Designing an antibody Fv against a cyanobacterial DUF3136 protein

The starting design was an antibody Fv, a pair of heavy and light variable domains, set against a DUF3136 domain-containing protein from Cyanobacteriota.

Target sequence: MSQLTFTTDLTIAELETSFSIYCKALRILVLEERTINQIRRSVCWRRLSSLHEALPYRYGDPSHLYFLIKRECGK

Starting design: VH: EVQLQQSGPELEKPGASVKISCMASGYTFTLSLMNWVKQSNGKSLEWIGNIEAENGVARYNQKFKDKATLTVDKSSSTAYMQLKSLTSEDSAVYYCARIDLLSLDGFRMDYWGQGTSVTVSS VL: DIVMTQSPATLSVTPGDRVSLSCRASQSIGDDLHWYQQKSHESPRLLIKYGSQTGIPSRFSGSGSGSDFTLSINSVEPEDVGVYYCQNDYSFPLTFGSGTKLEIK

Predicted complex (target, then binder):
């Protein structure tokens, strides 16, 4: 199982758009009736796993999100 | 027939910038990552970074973060890499290489462009 | 960064020889490794370990897991001349070995 490092270099906007395309890819694989074991080796699974690991710590608190977004906007 | 067609050779002076293009055909461009790889001295391969073709979100090898900028033009299925503040150490062949988001076999670069030679004169 | 160490740097062989190219990762990477072949004046080409439409000749086989990997060629042919690279697929940055040049005596 590959592990991609979790540096915090994505903005909130980049996180949202990146998550969307990997979810779209996952949906395609599910509709093609690939098994979960096949999908676990996929590019989109590994990217989604990395994004998921970031969410509870960095993005689950609205106060924290407020300050991150404010900083991204140059405030 | 997946094809990646890169722009032609570049000869530049130190301090200049260059922008290399990689035009994709034969597959759904937006369901891919476009990667860029530097080959120095005809042998050494270094991953520069990649970019999500759908949305332009890029990731960089830390070594190249201040040297390279990756962009895409989704409407023309073309990826770009700009190299700035060129020095002789930037003289190399640069490849674009695709990773398919639907791949069931990890981050393998399954199709490569023909390469673009960049030469920076002293 | 994961350092990929390839050996030997150059391997000179006679057609028909059985050869093995070594790739070692600086940490365990499971089986998250890919091999590429680069012939003279060409771009690298992915060597697909398992069934592909473009096909890798059956004389090529990959083995290993963890940190030690081998690309084997059962009977080298003249068209196999080139440089072979391994690539880490375990973590960013993606990294390549320094290559093994295969040449005919």
């Amino acid at each position: 199982m590959s592990q991609l490092t979790f540096t915090t270099d994505l903005t909130i906007a980049e996180l949202e758009t990146s998550f969307s395309i990997y979810c779209k890819a996952l949906r395609i694989l599910v509709l093609e009736e690939r098994t979960i074991n096949q999908i676990r080796r996929s590019v989109c699974w590994r990217r989604l796993s990395s994004l998921h690991e970031a969410l509870p710590y960095r993005y689950g608190d609205p106060s924290h999100l407020y300050f991150l977004i404010k900083r991204e906007c140059g405030k | 027939e997946v094809q990646l067609q890169q722009s032609g050779p570049e000869l530049e002076k130190p301090g200049a910038s260059v922008k290399i293009s990689c035009m994709a055909s034969g597959y759904t461009f937006t369901l891919s990552l476009m990667n860029w790889v530097k080959q120095s001295n005809g042998k050494s391969l270094e991953w520069i970074g990649n970019i999500e073709a759908e949305n332009g979100v890029a990731r960089y090898n830390q070594k190249f973060k201040d040297k390279a900028t990756l962009t895409v033009d989704k409407s023309s299925s073309t990826a770009y890499m700009q190299l700035k503040s060129l020095t002789s150490e930037d003289s190399a062949v640069y490849y674009c290489a695709r990773i398919d988001l639907l791949s069931l076999d990890g981050f393998r670069m399954d199709y490569w462009g023909q390469g673009t030679s960049v030469t920076v004169s002293s | 960064d994961i350092v990929m160490t390839q050996s030997p740097a150059t391997l000179s062989v006679t057609p028909g020889d059985r050869v093995s190219l070594s790739c070692r990762a600086s940490q365990s990477i499971g089986d998250d490794l890919h091999w590429y072949q680069q012939k003279s004046h060409e771009s690298p080409r992915l060597l697909i370990k398992y069934g592909s439409q473009t096909g890798i000749p059956s004389r090529f086989s990959g083995s290993g897991s963890g940190s030690d990997f081998t690309l084997s060629i059962n009977s080298v042919e003249p068209e196999d001349v080139g440089v072979y690279y391994c690539q880490n697929d375990y973590s960013f940055p993606l990294t390549f070995g320094s290559g093994t040049k295969l040449e005919i005596k």

All structures and outcomes here came from computational prediction, with no affinity ever measured. Numbering runs sequentially along each chain. Binder residues are marked heavy or light, and all others belong to the target.

The heavy CDR3 loop lay across the target's helices, with heavy Leu102 against Ala25, Ile28 and Leu29. Heavy Ser103 and heavy Gly106 made backbone-to-backbone hydrogen bonds with Val43 and Arg41, respectively. Heavy CDR2 hydrogen-bonded to Thr17, Ser18 and Tyr22, while light Asp32 and light Asp89 formed salt bridges with Arg46. Each step changed the incumbent, the best design up to that point.

1. For the binder carrying heavy G106E, predicted association was strongly disfavored relative to the start. The glycine had bonded to the backbone of Arg41, but the glutamate variant could not be placed reliably. A side chain may be hard to accommodate here, though no dependable contacts were available to show why.

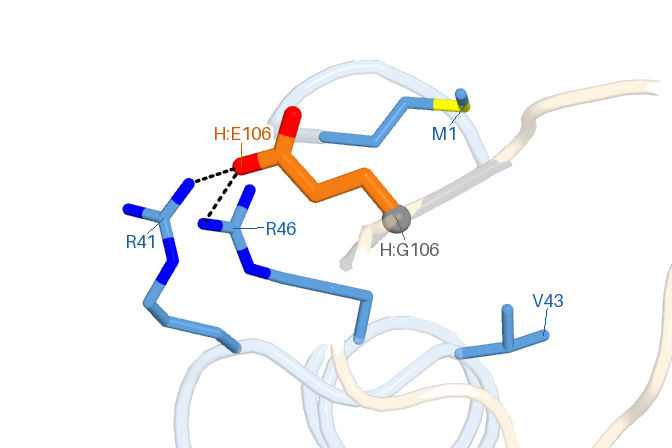
Heavy G106E is shown with the old side chain gray, the new one orange, and target Met1, Arg41, Val43 and Arg46 blue. These views use one predicted model apiece and draw its polar contacts as dashes; the description keeps to bonds found in a majority of the models.

2. When we introduced heavy R59M, we saw tighter predicted binding. The arginine had sat near the like charge of Arg47, whereas methionine rested against Phe6. Trading repulsion for a nonpolar contact probably helped, and this design became the incumbent.

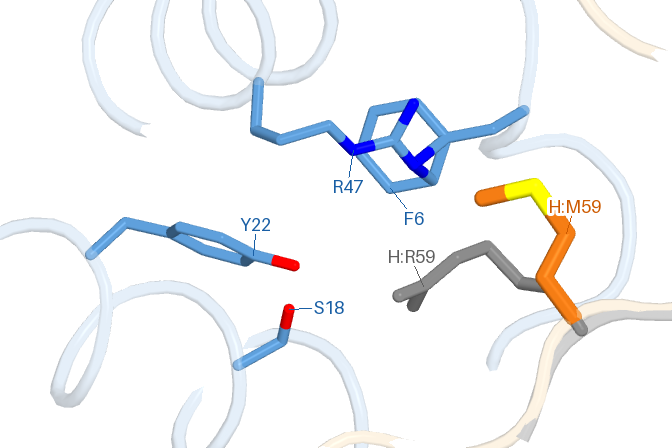
Heavy R59M is shown with target Phe6, Ser18, Tyr22 and Arg47.

3. Once light S91A was made, the modelled interaction was essentially preserved. Serine had only grazed Leu4, and alanine only grazed Gln3, suggesting that the hydroxyl contributed little. Light Tyr90 lost contact with Ser2, and the change was not kept.

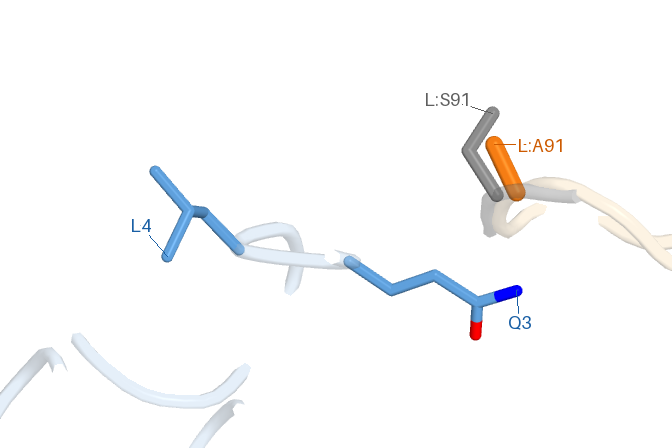
Light S91A is shown with target Gln3 and Leu4.

4. There was reason to expect that heavy E52L/N55T/A58M/G106E made binding much weaker. Heavy Leu52 could not keep the hydrogen bonds to Ser18 and Tyr22, heavy Thr55 lost the bond to the Thr17 backbone, and heavy Met58 found no lasting partner. Heavy Glu106 kept its backbone bond and formed salt bridges with Arg41 and Arg46, yet these did not rescue the combination.

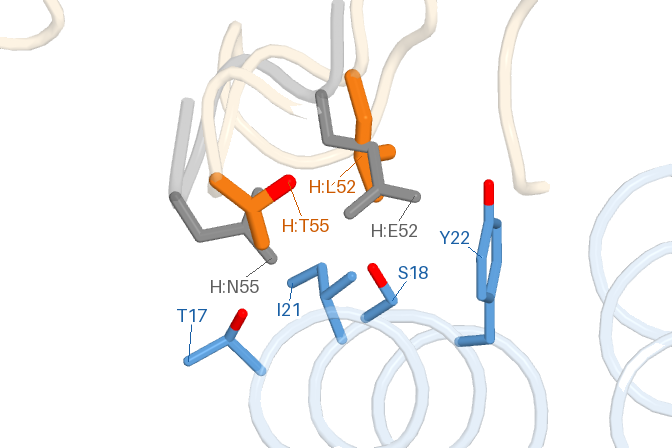
Heavy E52L/N55T is shown with target Thr17, Ser18, Ile21 and Tyr22.

5. The binder carrying heavy E54D/L102I/G106L and light Y90F fell far below the incumbent in predicted binding. The altered heavy positions kept their partners, but light Phe90 no longer lay against Ser2 and Gln3. The backbone bond from heavy Ser103 to Val43 and the salt bridge from light Asp89 to Arg46 also disappeared. No single change could be blamed.

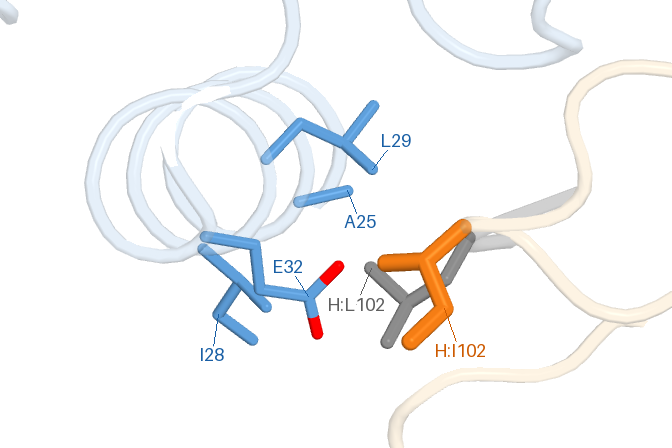
Heavy L102I is shown with target Ala25, Ile28, Leu29 and Glu32.

6. For the binder carrying heavy F107Y and light Y90W, computed association was favored over the incumbent. Heavy Tyr107 kept Val43 and Arg46 while exchanging Arg47 for Leu4. Light Trp90 covered Met1 through Gln3 and added backbone-mediated hydrogen bonds with Ser2, Gln3 and Leu4. The larger aromatics plausibly held the target's N-terminus better, and both were carried forward, their separate contributions unknown.

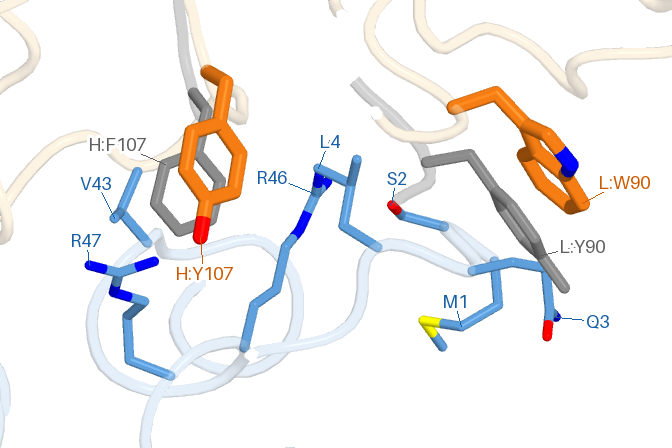
Light Y90W and heavy F107Y are shown with target Met1 through Leu4, Val43, Arg46 and Arg47.

7. When we introduced heavy L31I/L102I/Y107W and light W90L, we saw much looser modelled binding. Light Leu90 let go of the N-terminus, and heavy Trp107 lost Leu4. Heavy Ile31 merely brushed Ile21, where leucine had also reached Lys24 and Ala25, while heavy Ile102 kept its neighbors. The combined loss of packing probably mattered.

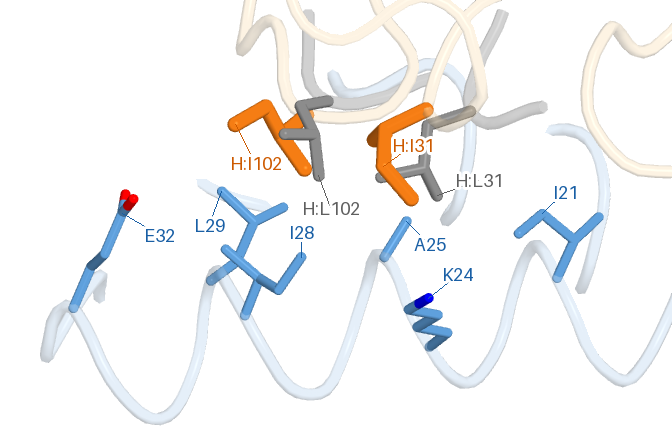
Heavy L31I/L102I is shown with target Ile21, Lys24, Ala25, Ile28 and Leu29.

8. Once heavy M59R and light P93V were made, the predicted interaction was severely undermined. Heavy Arg59 exchanged Phe6 for Leu10 and returned a positive charge to the vicinity of Arg47. Neither residue at light 93 touched the target consistently, but removing proline may have altered the loop, so repulsion need not have been the whole cause.

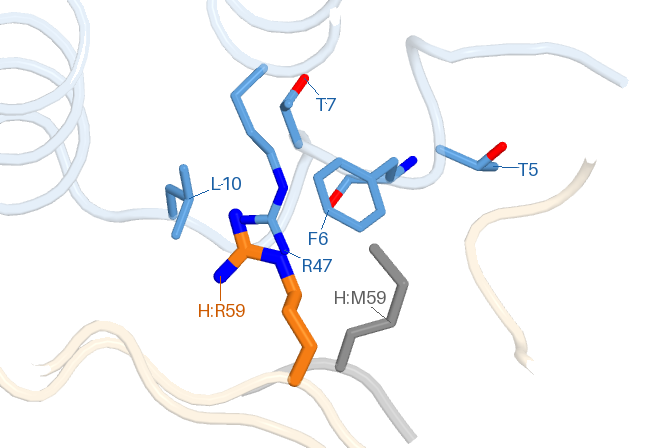
Heavy M59R is shown with target Phe6, Leu10 and Arg47.

9. There was reason to expect that heavy L104Y and light F92P made binding much weaker. Heavy Tyr104 gained a hydrogen bond to Arg34 but lost Gln38, and light Pro92 still met Leu4. Arg41 lost both its backbone bond to heavy Gly106 and its salt bridge to light Asp31, suggesting a disturbance beyond the changed sites.

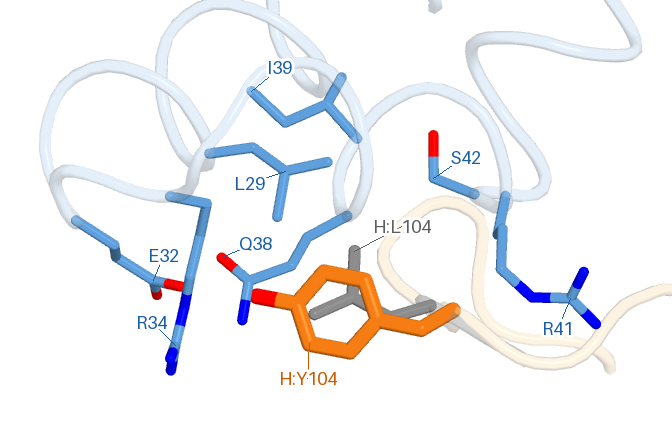
Heavy L104Y is shown with target Leu29, Arg34, Gln38 and Arg41.

10. The binder carrying light D32Y roughly matched the incumbent in predicted binding. A salt bridge to Arg46 gave way to tyrosine packing against Ser2, Arg41 and Arg46. Aromatic rings can lie along arginine side chains, which may have offset the lost charge pair. The incumbent stayed.

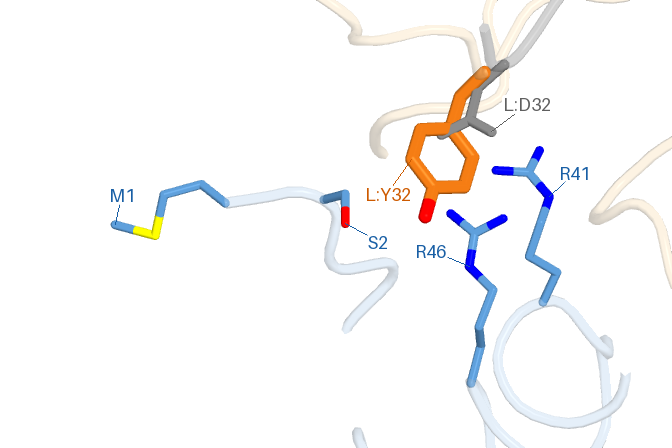
Light D32Y is shown with target Met1, Ser2, Arg41 and Arg46.

11. For the binder carrying heavy L102K, modelled association was on par with the incumbent. Lysine touched Ala25, Ile28 and Leu29 as leucine had, presumably through the hydrocarbon part of its side chain. The change was not adopted at this step.

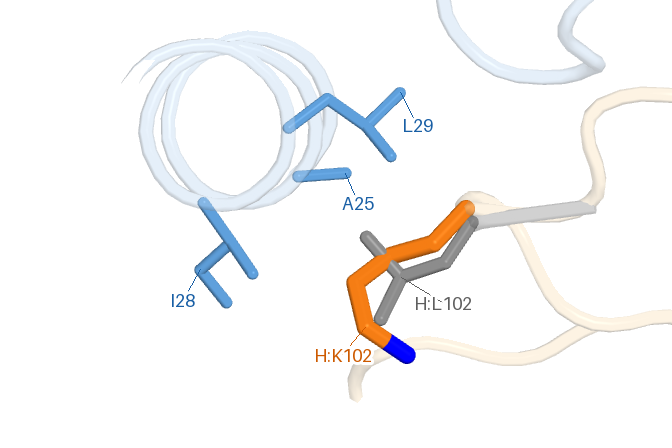
Heavy L102K is shown with target Ala25, Ile28 and Leu29.

12. When we introduced heavy N55L/I99K/L102I and light S91T, we saw far looser predicted binding. Heavy Leu55 lacked the amide that had hydrogen-bonded to Glu14, Thr17 and Ser18. Heavy Lys99 brought a charged side chain against nonpolar Val43, heavy Ile102 lost Ile28, and light Thr91 remained peripheral. Any of the heavy changes could have contributed.

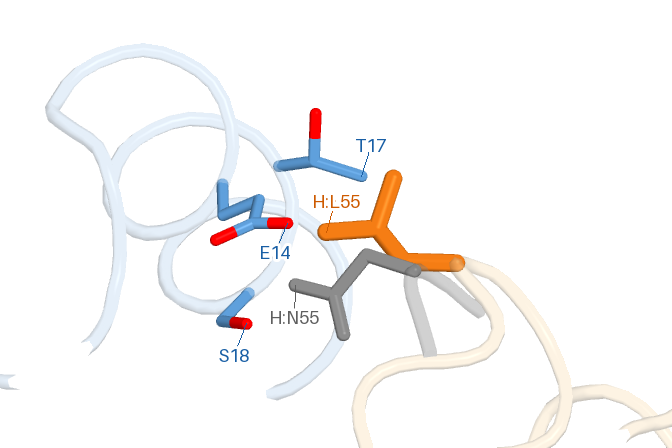
Heavy N55L is shown with target Glu14, Thr17 and Ser18.

13. Once heavy L104Y and light S91G were made, the computed interaction was undermined. Heavy Tyr104 again traded Gln38 for a hydrogen bond to Arg34, while light Gly91 hardly reached the target. Together with step 9, this suggested that leucine fitted heavy 104 better, although tyrosine was never tested alone.

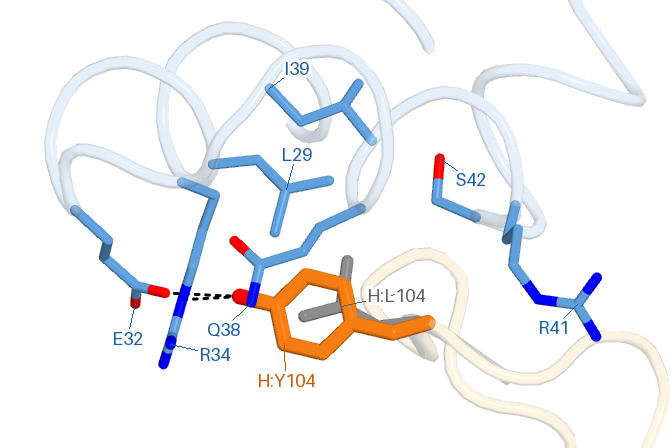
Heavy L104Y is shown with target Leu29, Arg34 and Gln38.

14. There was reason to expect that heavy M59R/L102K and light D32Y/F92Y made binding stronger. Heavy Lys102 kept its nonpolar patch, light Tyr32 replaced the Arg46 salt bridge with packing, and light Tyr92 stayed on Leu4. Heavy Arg59 lost Phe6 and again approached Arg47, while a like-charge pairing of light Lys49 with Arg41 vanished. These mixed contacts did not clearly explain the gain. All four changes entered the incumbent.

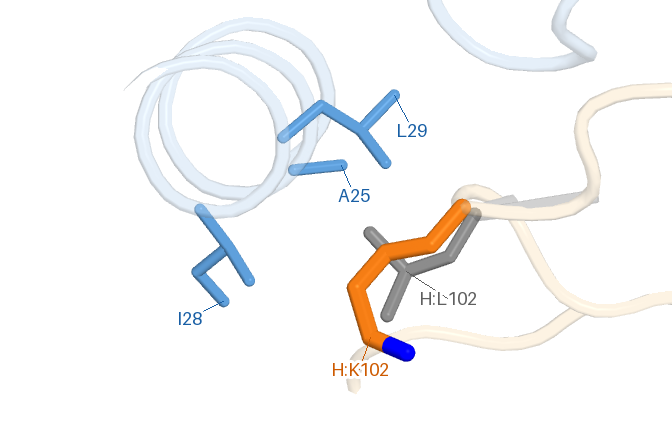
Heavy L102K is shown beside target Ala25, Ile28 and Leu29.

15. The binder carrying heavy E54D and light Y32D/D89G/W90Y greatly underperformed the incumbent in modelled binding. Heavy Asp54 stayed against Ile21. Light Asp32 regained a salt bridge to Arg46, but light Gly89 gave up both its salt bridge and its hydrogen bond there, and light Tyr90 left Met1 and Ser2. The light CDR3 losses were the likeliest cause.

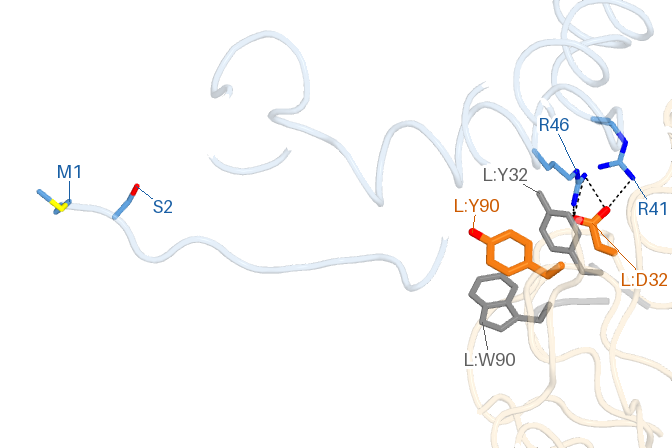
Light Y32D/W90Y is shown with target Met1, Ser2, Arg41 and Arg46.

16. For the binder carrying heavy N55L, predicted association was strongly disfavored relative to the incumbent. Leucine lay against Glu14 and Thr17 but could not reproduce asparagine's hydrogen bonds to Thr17 and Ser18. Heavy Glu52 also lost its bond to Ser18, though it gained a salt bridge to Arg47. Made alone, this change suggested that packing could not replace the polar network.

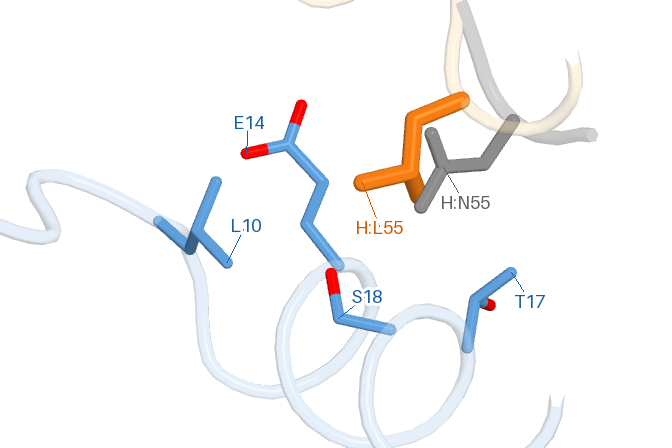
Heavy N55L is shown with target Leu10, Glu14, Thr17 and Ser18.

The best design overall came from step 14. It had a confidently modelled interface and was predicted to bind far better than the start. It carried heavy L102K/F107Y and light D32Y/Y90W/F92Y, with heavy 59 back at arginine.

Final design: VH: EVQLQQSGPELEKPGASVKISCMASGYTFTLSLMNWVKQSNGKSLEWIGNIEAENGVARYNQKFKDKATLTVDKSSSTAYMQLKSLTSEDSAVYYCARIDLKSLDGYRMDYWGQGTSVTVSS VL: DIVMTQSPATLSVTPGDRVSLSCRASQSIGDYLHWYQQKSHESPRLLIKYGSQTGIPSRFSGSGSGSDFTLSINSVEPEDVGVYYCQNDWSYPLTFGSGTKLEIK

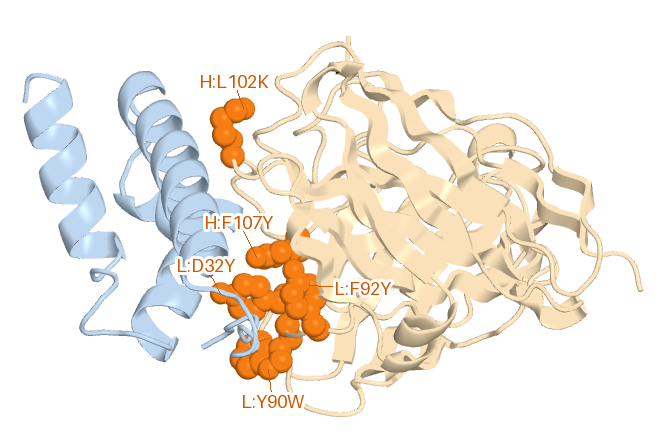
The final complex is shown with the target pale blue, the binder pale orange, and side chains that differ from the start as orange spheres.

Against this target, the predictions favored hydrogen-bonding side chains at heavy Glu52 and heavy Asn55, facing Thr17, Ser18 and Tyr22. They favored aromatics at light Trp90 and heavy Tyr107 for the N-terminus, and an acid at light 89 for Arg46. Heavy CDR3 did best with Gly106 bonded to the target's Arg41 backbone and with aliphatic residues at heavy 99 and 104. Heavy 102 accepted leucine or lysine, and light 32 aspartate or tyrosine. At heavy 59, methionine helped on its own, but arginine was acceptable in one combination.

The clearest predicted liabilities were glutamate at heavy 106 and leucine at heavy 55, each tested alone. Isoleucine at heavy 102, tyrosine at heavy 104, and adding or removing proline in light CDR3 were disfavored only alongside other changes, so the case for avoiding them was less certain.